Client: The target is a DUF1249 domain-containing protein from a Gammaproteobacteria bacterium, possibly just one domain: MKTLPKTSTHLNVCGSNFFKLRKLLQDFEGPRKSFEKSISKNEKVLIKFNLLSKTKHTLTYEVKHIHPEDSLNDFLIRFCVFIDAKMVEVISFQGEKPFPFYIKNKSVLQSSDEKHQQNTFFFDLLENLLTFAEEIIE

The starting binder is a nanobody: EVQLVESGGGLVQAGGSLRLSCAASGSTLSNGLQRWYRQAPGKQRELVASILGGILTLYVDSVKGRFTISRDNAENTLYLQMNSLKPEDTAVYYCWDRDPYDVGISYWGQGTQVTVSS

Structure prediction before any mutation:
Amino acid sequence: MKTLPKTSTHLNVCGSNFFKLRKLLQDFEGPRKSFEKSISKNEKVLIKFNLLSKTKHTLTYEVKHIHPEDSLNDFLIRFCVFIDAKMVEVISFQGEKPFPFYIKNKSVLQSSDEKHQQNTFFFDLLENLLTFAEEIIE
Amino acid sequence: EVQLVESGGGLVQAGGSLRLSCAASGSTLSNGLQRWYRQAPGKQRELVASILGGILTLYVDSVKGRFTISRDNAENTLYLQMNSLKPEDTAVYYCWDRDPYDVGISYWGQGTQVTVSS
């Protein structure tokens, strides 16, 4: 695992994330600005999507993992939806080191490898939410 | 390329517990997604549990509250703690690690047998 991913592989992940996000949120291009998905009802652990800004061509969201008893393991991802291109790209990742701080090989350019790993993490998050999570309606 | 070896399977009576281990070598476990699957005789392999980023855990309904997936980065090992075992949990259990760079590539262990007698 010591080579940078090909450009087509990265674009495929970002395109897949758009359609996963559309399926998960269903009405994210509409007026609804916040979406919550339950991953543990008994512990009130959830994933919350909030619309941060909107332009004619883009949406900027954040998604938070919220564990009421363990805020040290929370994460926050900000991502941009490019509506016309039908692509999603992670723009920042914050949280206790579960993931984005590991680069195994110092010869790999960190920014391109990190960007791809963040979007691959987002791919996995969306897939797991589509498989397991239930929407919370407040 | 990561190589995965499961251990900790065996024969146990219903109500008992087992802890499965999946040791990774050749490379570290990815910083993304790991899962446990199982396959009972004559049945399709099925998902049991997922762990994402080492912290976000998800379980199929049949094992919720009984099984716990976890990983230890220092030991480069994925775990499945199985409590309150039932005969229907009898299966070969496989660990699975997704390549961190190509979502189409994943790695499987060879499996460990779990047998739960009544």

Where does it sit?

Consultant: Mainly against the target's helical residues from H116 to F132, with CDR2 also reaching the target's strand residue I39. Numbering runs sequentially along each chain, without an antibody scheme. Every structure and binding effect here is computed, not measured. Each design is compared with the best so far, the incumbent.

Client: In CDR1, N31 grazes the target's Y102 and Q117. Should I order N31I: does it bind better or worse?

Consultant: Neither; predicted binding is about the same, so the incumbent stays. The pose shifts and isoleucine packs against the target's F99, Y102 and Q117, without evident benefit.

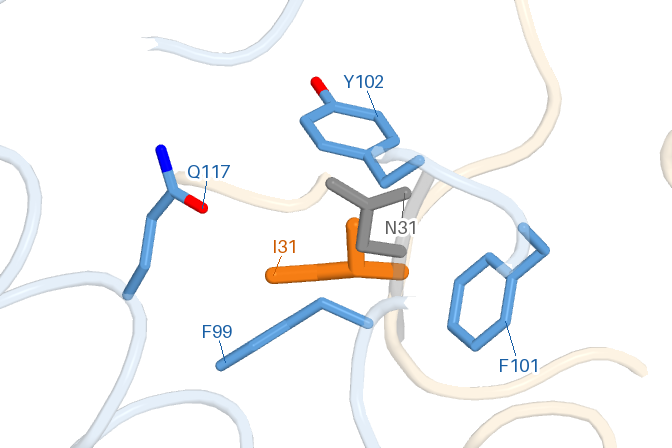
N31I beside target F99, F101, Y102 and Q117, with the old side chain gray, the new one orange and target residues blue. Here and below, any dashes link polar atoms that lie close in one sampled model; the text follows the consensus of the predictions, so the two can differ.

Client: G53 in CDR2 just brushes the target's F121. Which direction does binding move with G53Q?

Consultant: Sharply downward in the prediction, with no reliable pose. Perhaps glutamine lacks room, or the loop needs glycine's flexibility.

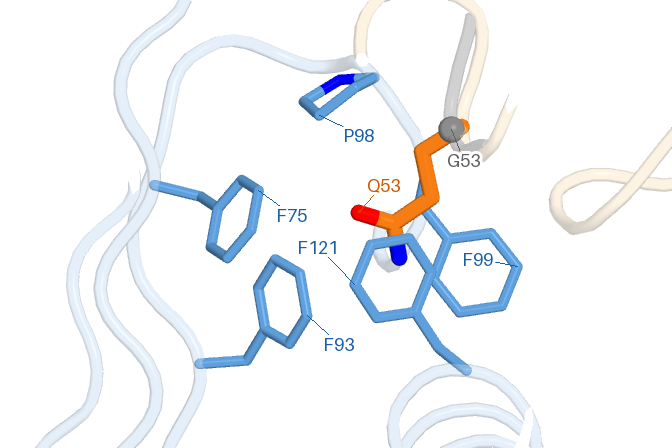
G53Q laid onto the earlier design's pose, with target F75, F93, P98, F99 and F121.

Client: Its neighbor L52 rests against the target's F121, D124 and L125. What happens with L52R?

Consultant: Predicted binding deteriorates greatly, and no trustworthy pose emerges. Although the target's D124 offers an opposite charge, arginine is probably too long and polar for this largely hydrophobic spot.

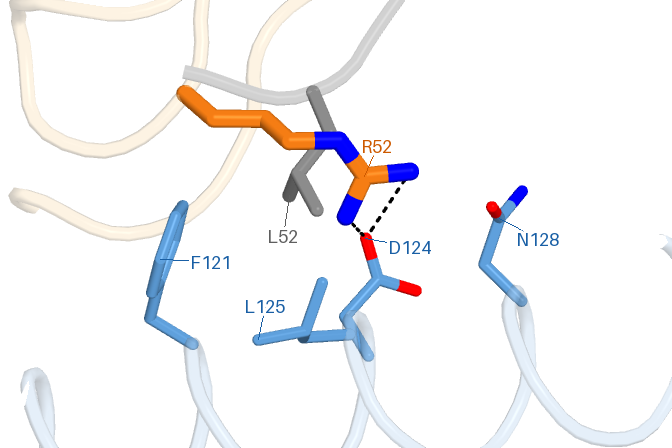
L52R with target F121, D124, L125 and N128.

Client: L33 in CDR1 packs against the target's D124, while P100 in CDR3 skims its Q117 and T120. Is L33N+P100S expected to increase affinity?

Consultant: Yes, an increase is expected, and this becomes the incumbent. In a shifted pose, N33 still packs against the target's D124, makes a backbone hydrogen bond with it, and hydrogen-bonds to its N128. S100 remains peripheral. The binder's V103 gains packing on target T120, while its Y101 loses a hydrogen bond to target Q117. Asparagine plausibly suits these polar partners better than leucine, but neither swap can be credited alone.

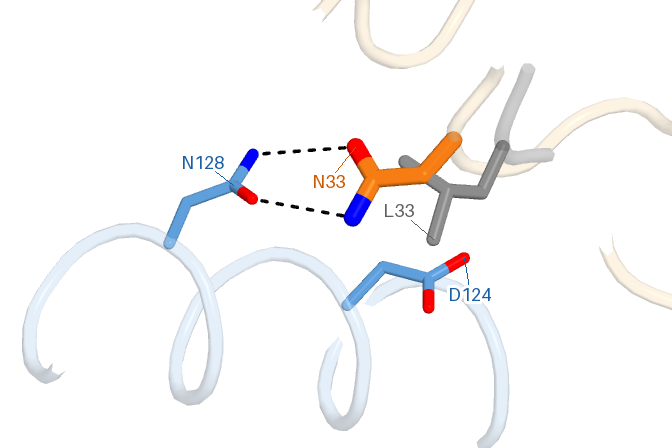
L33N with target D124 and N128.

Client: R35 in CDR1 hydrogen-bonds to the target's N128, and L52 still meets its F121, D124 and L125. How would R35F+L52Y change the interaction?

Consultant: It is predicted to weaken it severely, leaving no dependable pose. Phenylalanine cannot make arginine's hydrogen bond, and tyrosine may crowd leucine's site. Either or both could be responsible.

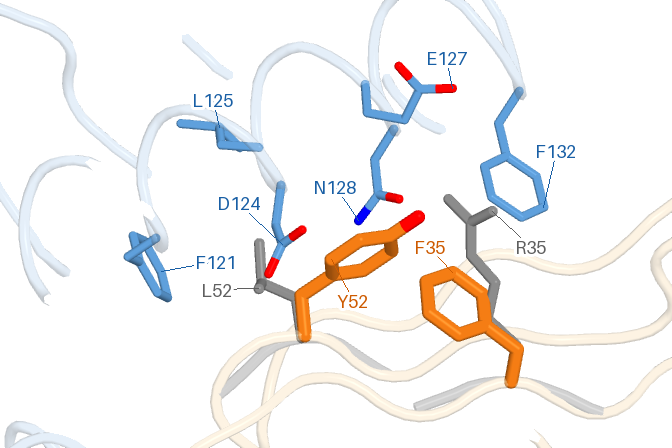
R35F+L52Y laid onto the earlier design's pose, with target F121, D124, L125, E127, N128 and F132.

Client: In CDR2, S50 packs against the target's F132, which Y59 only grazes. Could S50H+Y59F cost the binder some grip?

Consultant: Yes, the modelled grip loosens greatly. The pose shifts, H50 packs against the target's N128 and F132 and hydrogen-bonds to N128, and F59 stays marginal. The binder's R35 and R98 even gain salt bridges to target E127. Those gains don't explain the loss; histidine's bulk might, though this pair cannot establish that.

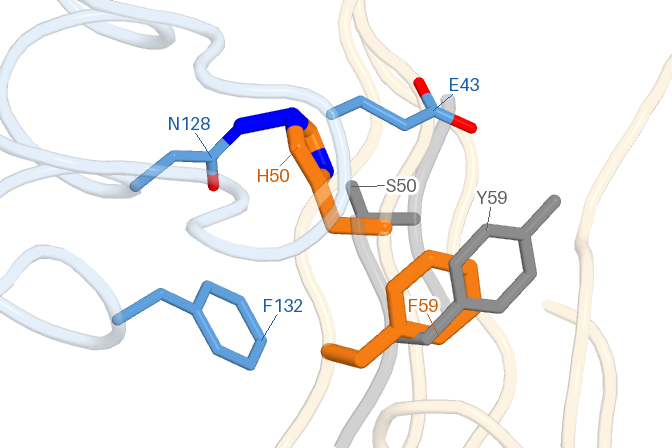
S50H+Y59F with target E43, N128 and F132.

Client: G32 in CDR1 brushes the target's D124, and G54 in CDR2 has no consistent contact. Is G32I+G54L a better or worse one to order?

Consultant: Neither; it is computed to bind about equally, so the incumbent stays. The pose shifts, with I32 against the target's F101 and Y102 and L54 grazing its N73. Binder L47 and Y101 also gain packing, but N33 loses its backbone hydrogen bond to target D124, R35 loses its bond to target N128, and D61 nears the target's like-charged E134. Gains and losses may cancel.

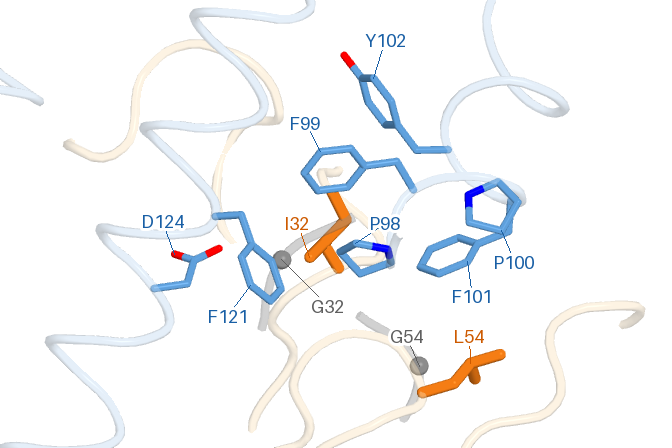
G32I+G54L with target P98, F99, P100, F101, Y102, F121 and D124.

Client: Back to S50, against the target's F132. Which way does binding go with S50L?

Consultant: Steeply downward, by prediction. Leucine packs against the target's N128 and F132, and the salt bridges to its E127 reappear, while binder I55 leaves target F75. I infer that a bigger side chain disturbs the fit, even when it adds contacts.

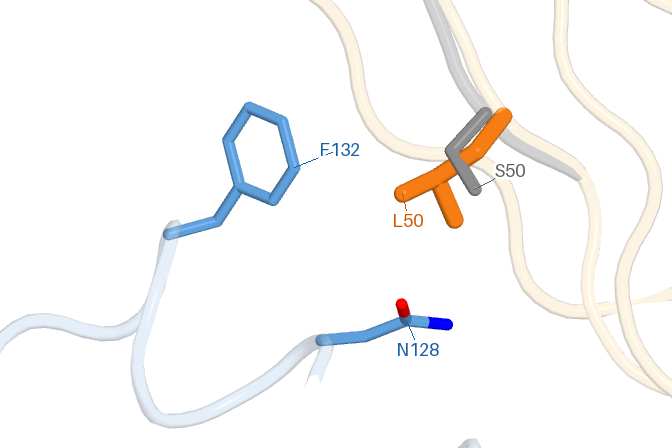
S50L with target N128 and F132.

Client: L58 in CDR2 lies against the target's I39, N128 and F132. What happens when the binder carries L58F?

Consultant: Predicted binding improves, making this the incumbent, with L33N+P100S retained. Phenylalanine keeps the same partners, and its broad ring probably covers them more fully. Binder L56 replaces I55 against target F75. The gain comes despite N33 losing its backbone hydrogen bond and binder D61 approaching target E134.

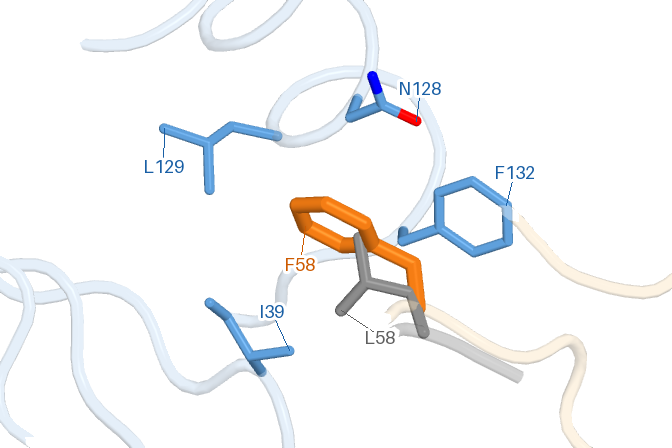
L58F with target I39, N128, L129 and F132.

Client: L52 still contacts the target's F121, D124 and L125. Is L52V expected to raise affinity?

Consultant: No; little change is expected, and leucine stays. Valine keeps the target's F121 and D124 and trades its L125 for N128. A compact hydrophobic residue apparently suffices, unlike arginine.

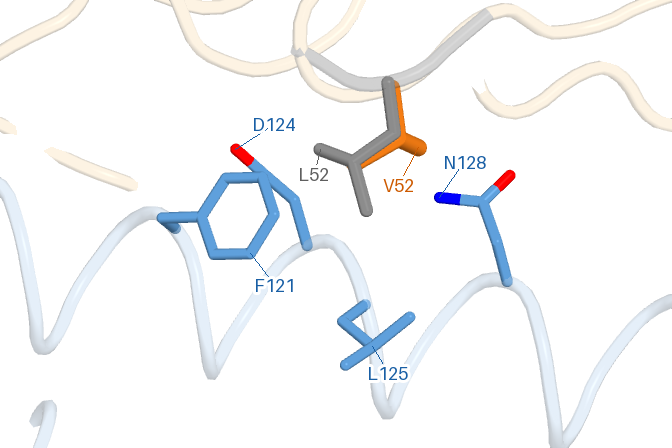
L52V with target F121, D124, L125 and N128.

Client: Y59 skims the target's F132, and our CDR3's Y101 makes a backbone hydrogen bond with the target's H116. How would Y59H+Y101T change the interaction?

Consultant: It likely wouldn't, according to the prediction, so neither swap is kept. H59 remains marginal and T101 preserves the bond to target H116, which presumably doesn't need the tyrosine ring.

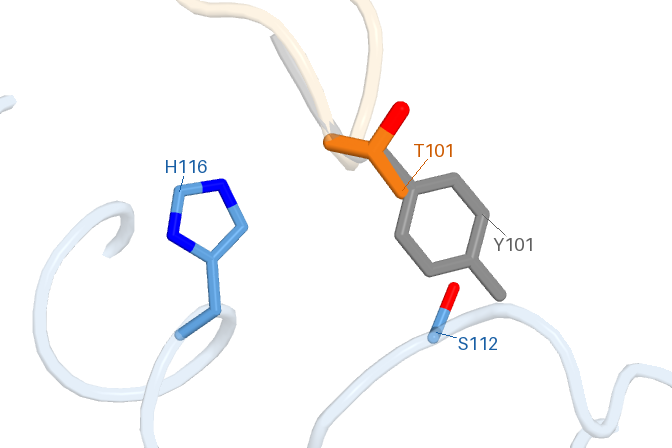
Y101T with target S112 and H116, the old binder laid onto the new pose.

Client: L56 in CDR2 packs against the target's I39, H65 and F75. Could L56E cost some grip?

Consultant: No, the predicted grip tightens, and this becomes the incumbent. Glutamate packs against the target's K37, forms a salt bridge with it and hydrogen-bonds to its H67. Binder T57 adds a backbone hydrogen bond with K37, F58 moves from target I39 to K37, and N33 regains its backbone bond with target D124. Pairing an acid with that lysine probably outweighs the lost hydrophobic packing.

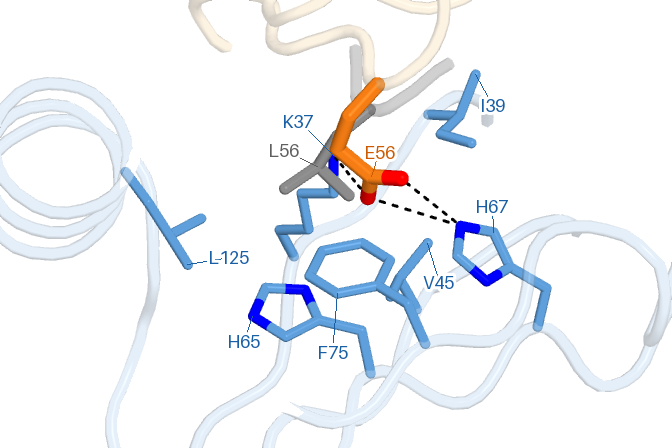
L56E with target K37, I39, V45, H65, H67, F75 and L125.

Client: S50 now hydrogen-bonds to the target's N128 as well as touching its F132. Would S50P bind better or worse if I ordered it?

Consultant: Worse; predicted binding drops. Proline packs against both residues but has no hydroxyl for the hydrogen bond. Binder R35 also gives up its bond to target N128 and pairs with target E127, while I55 leaves target F99. Disrupted bonding around N128 may be the cost.

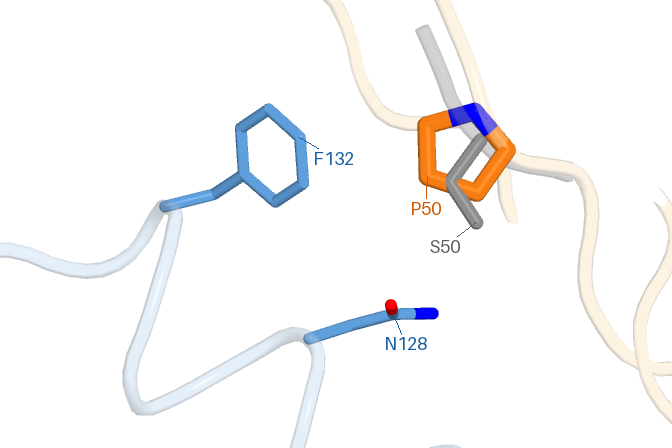
S50P with target N128 and F132.

Client: N31 now rests against the target's F101. What is the direction of any change with N31S?

Consultant: None is predicted, so asparagine stays. Serine keeps that contact, although binder I55 loses target F99. As with isoleucine earlier, this position seems tolerant.

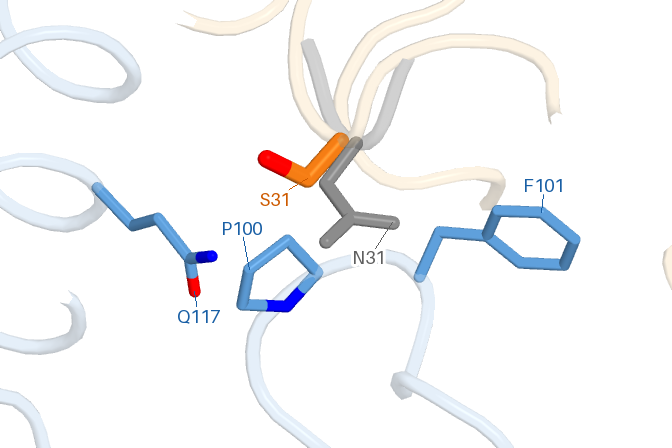
N31S with target P100, F101 and Q117.

Client: Given S50's hydrogen bond to the target's N128 and its packing on F132, what happens with S50H alone?

Consultant: Predicted binding deteriorates. The pose shifts, and histidine packs against both residues without the hydrogen bond. Binder N33 and R35 lose their bonds to target N128 too, and L47 leaves target F132. New contacts, including binder R35 with target E127 and E56 with target H65, evidently don't compensate. Every replacement at 50 is bulkier than serine and lacks its hydroxyl, so both features may matter.

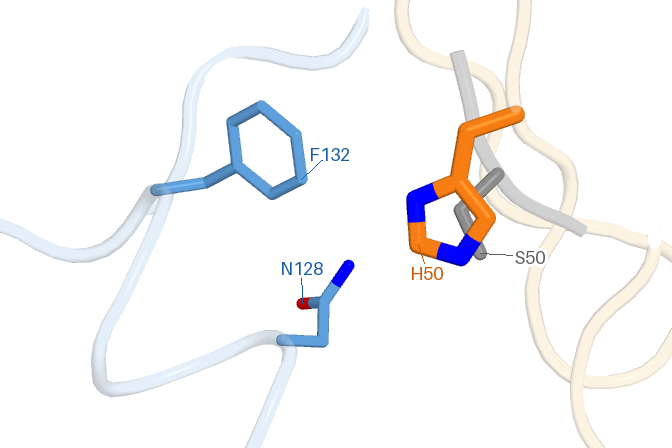
S50H with target N128 and F132.

Client: Which design is best overall?

Consultant: The one carrying L33N+P100S+L58F+L56E, which has a confidently modelled interface and is predicted to bind far better than the start: EVQLVESGGGLVQAGGSLRLSCAASGSTLSNGNQRWYRQAPGKQRELVASILGGIETFYVDSVKGRFTISRDNAENTLYLQMNSLKPEDTAVYYCWDRDSYDVGISYWGQGTQVTVSS

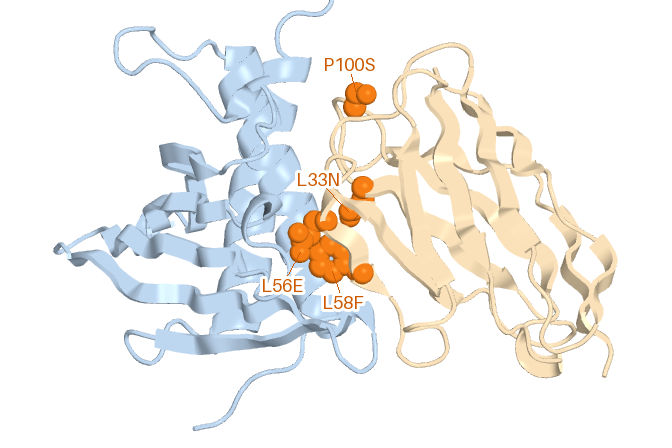
The whole final complex, target pale blue and binder pale orange, with side chains that differ from the start as orange spheres.

Client: So what does this target want from a binder?

Consultant: The predictions favor polar partners around the target's D124 and N128. Binder N33, R35 and S50 hydrogen-bond to N128, and R98 forms a salt bridge with D124. Around them, they favor fitted hydrophobic packing: leucine or valine at binder 52 against target F121, and phenylalanine at 58 alongside L47 against target F132. Glutamate at binder 56 suits the target's K37 and H67. CDR3 adds V103 against target V13, T120 and F123, and a backbone hydrogen bond with target H116.

Binder positions 31, 59 and 101 appear tolerant of the swaps tried. The predictions argue against replacing serine at 50, glutamine in place of G53, arginine at 52, and the R35F+L52Y pair. Extra contacts alone are a poor guide: salt bridges to the target's E127 appear only in designs predicted to bind worse.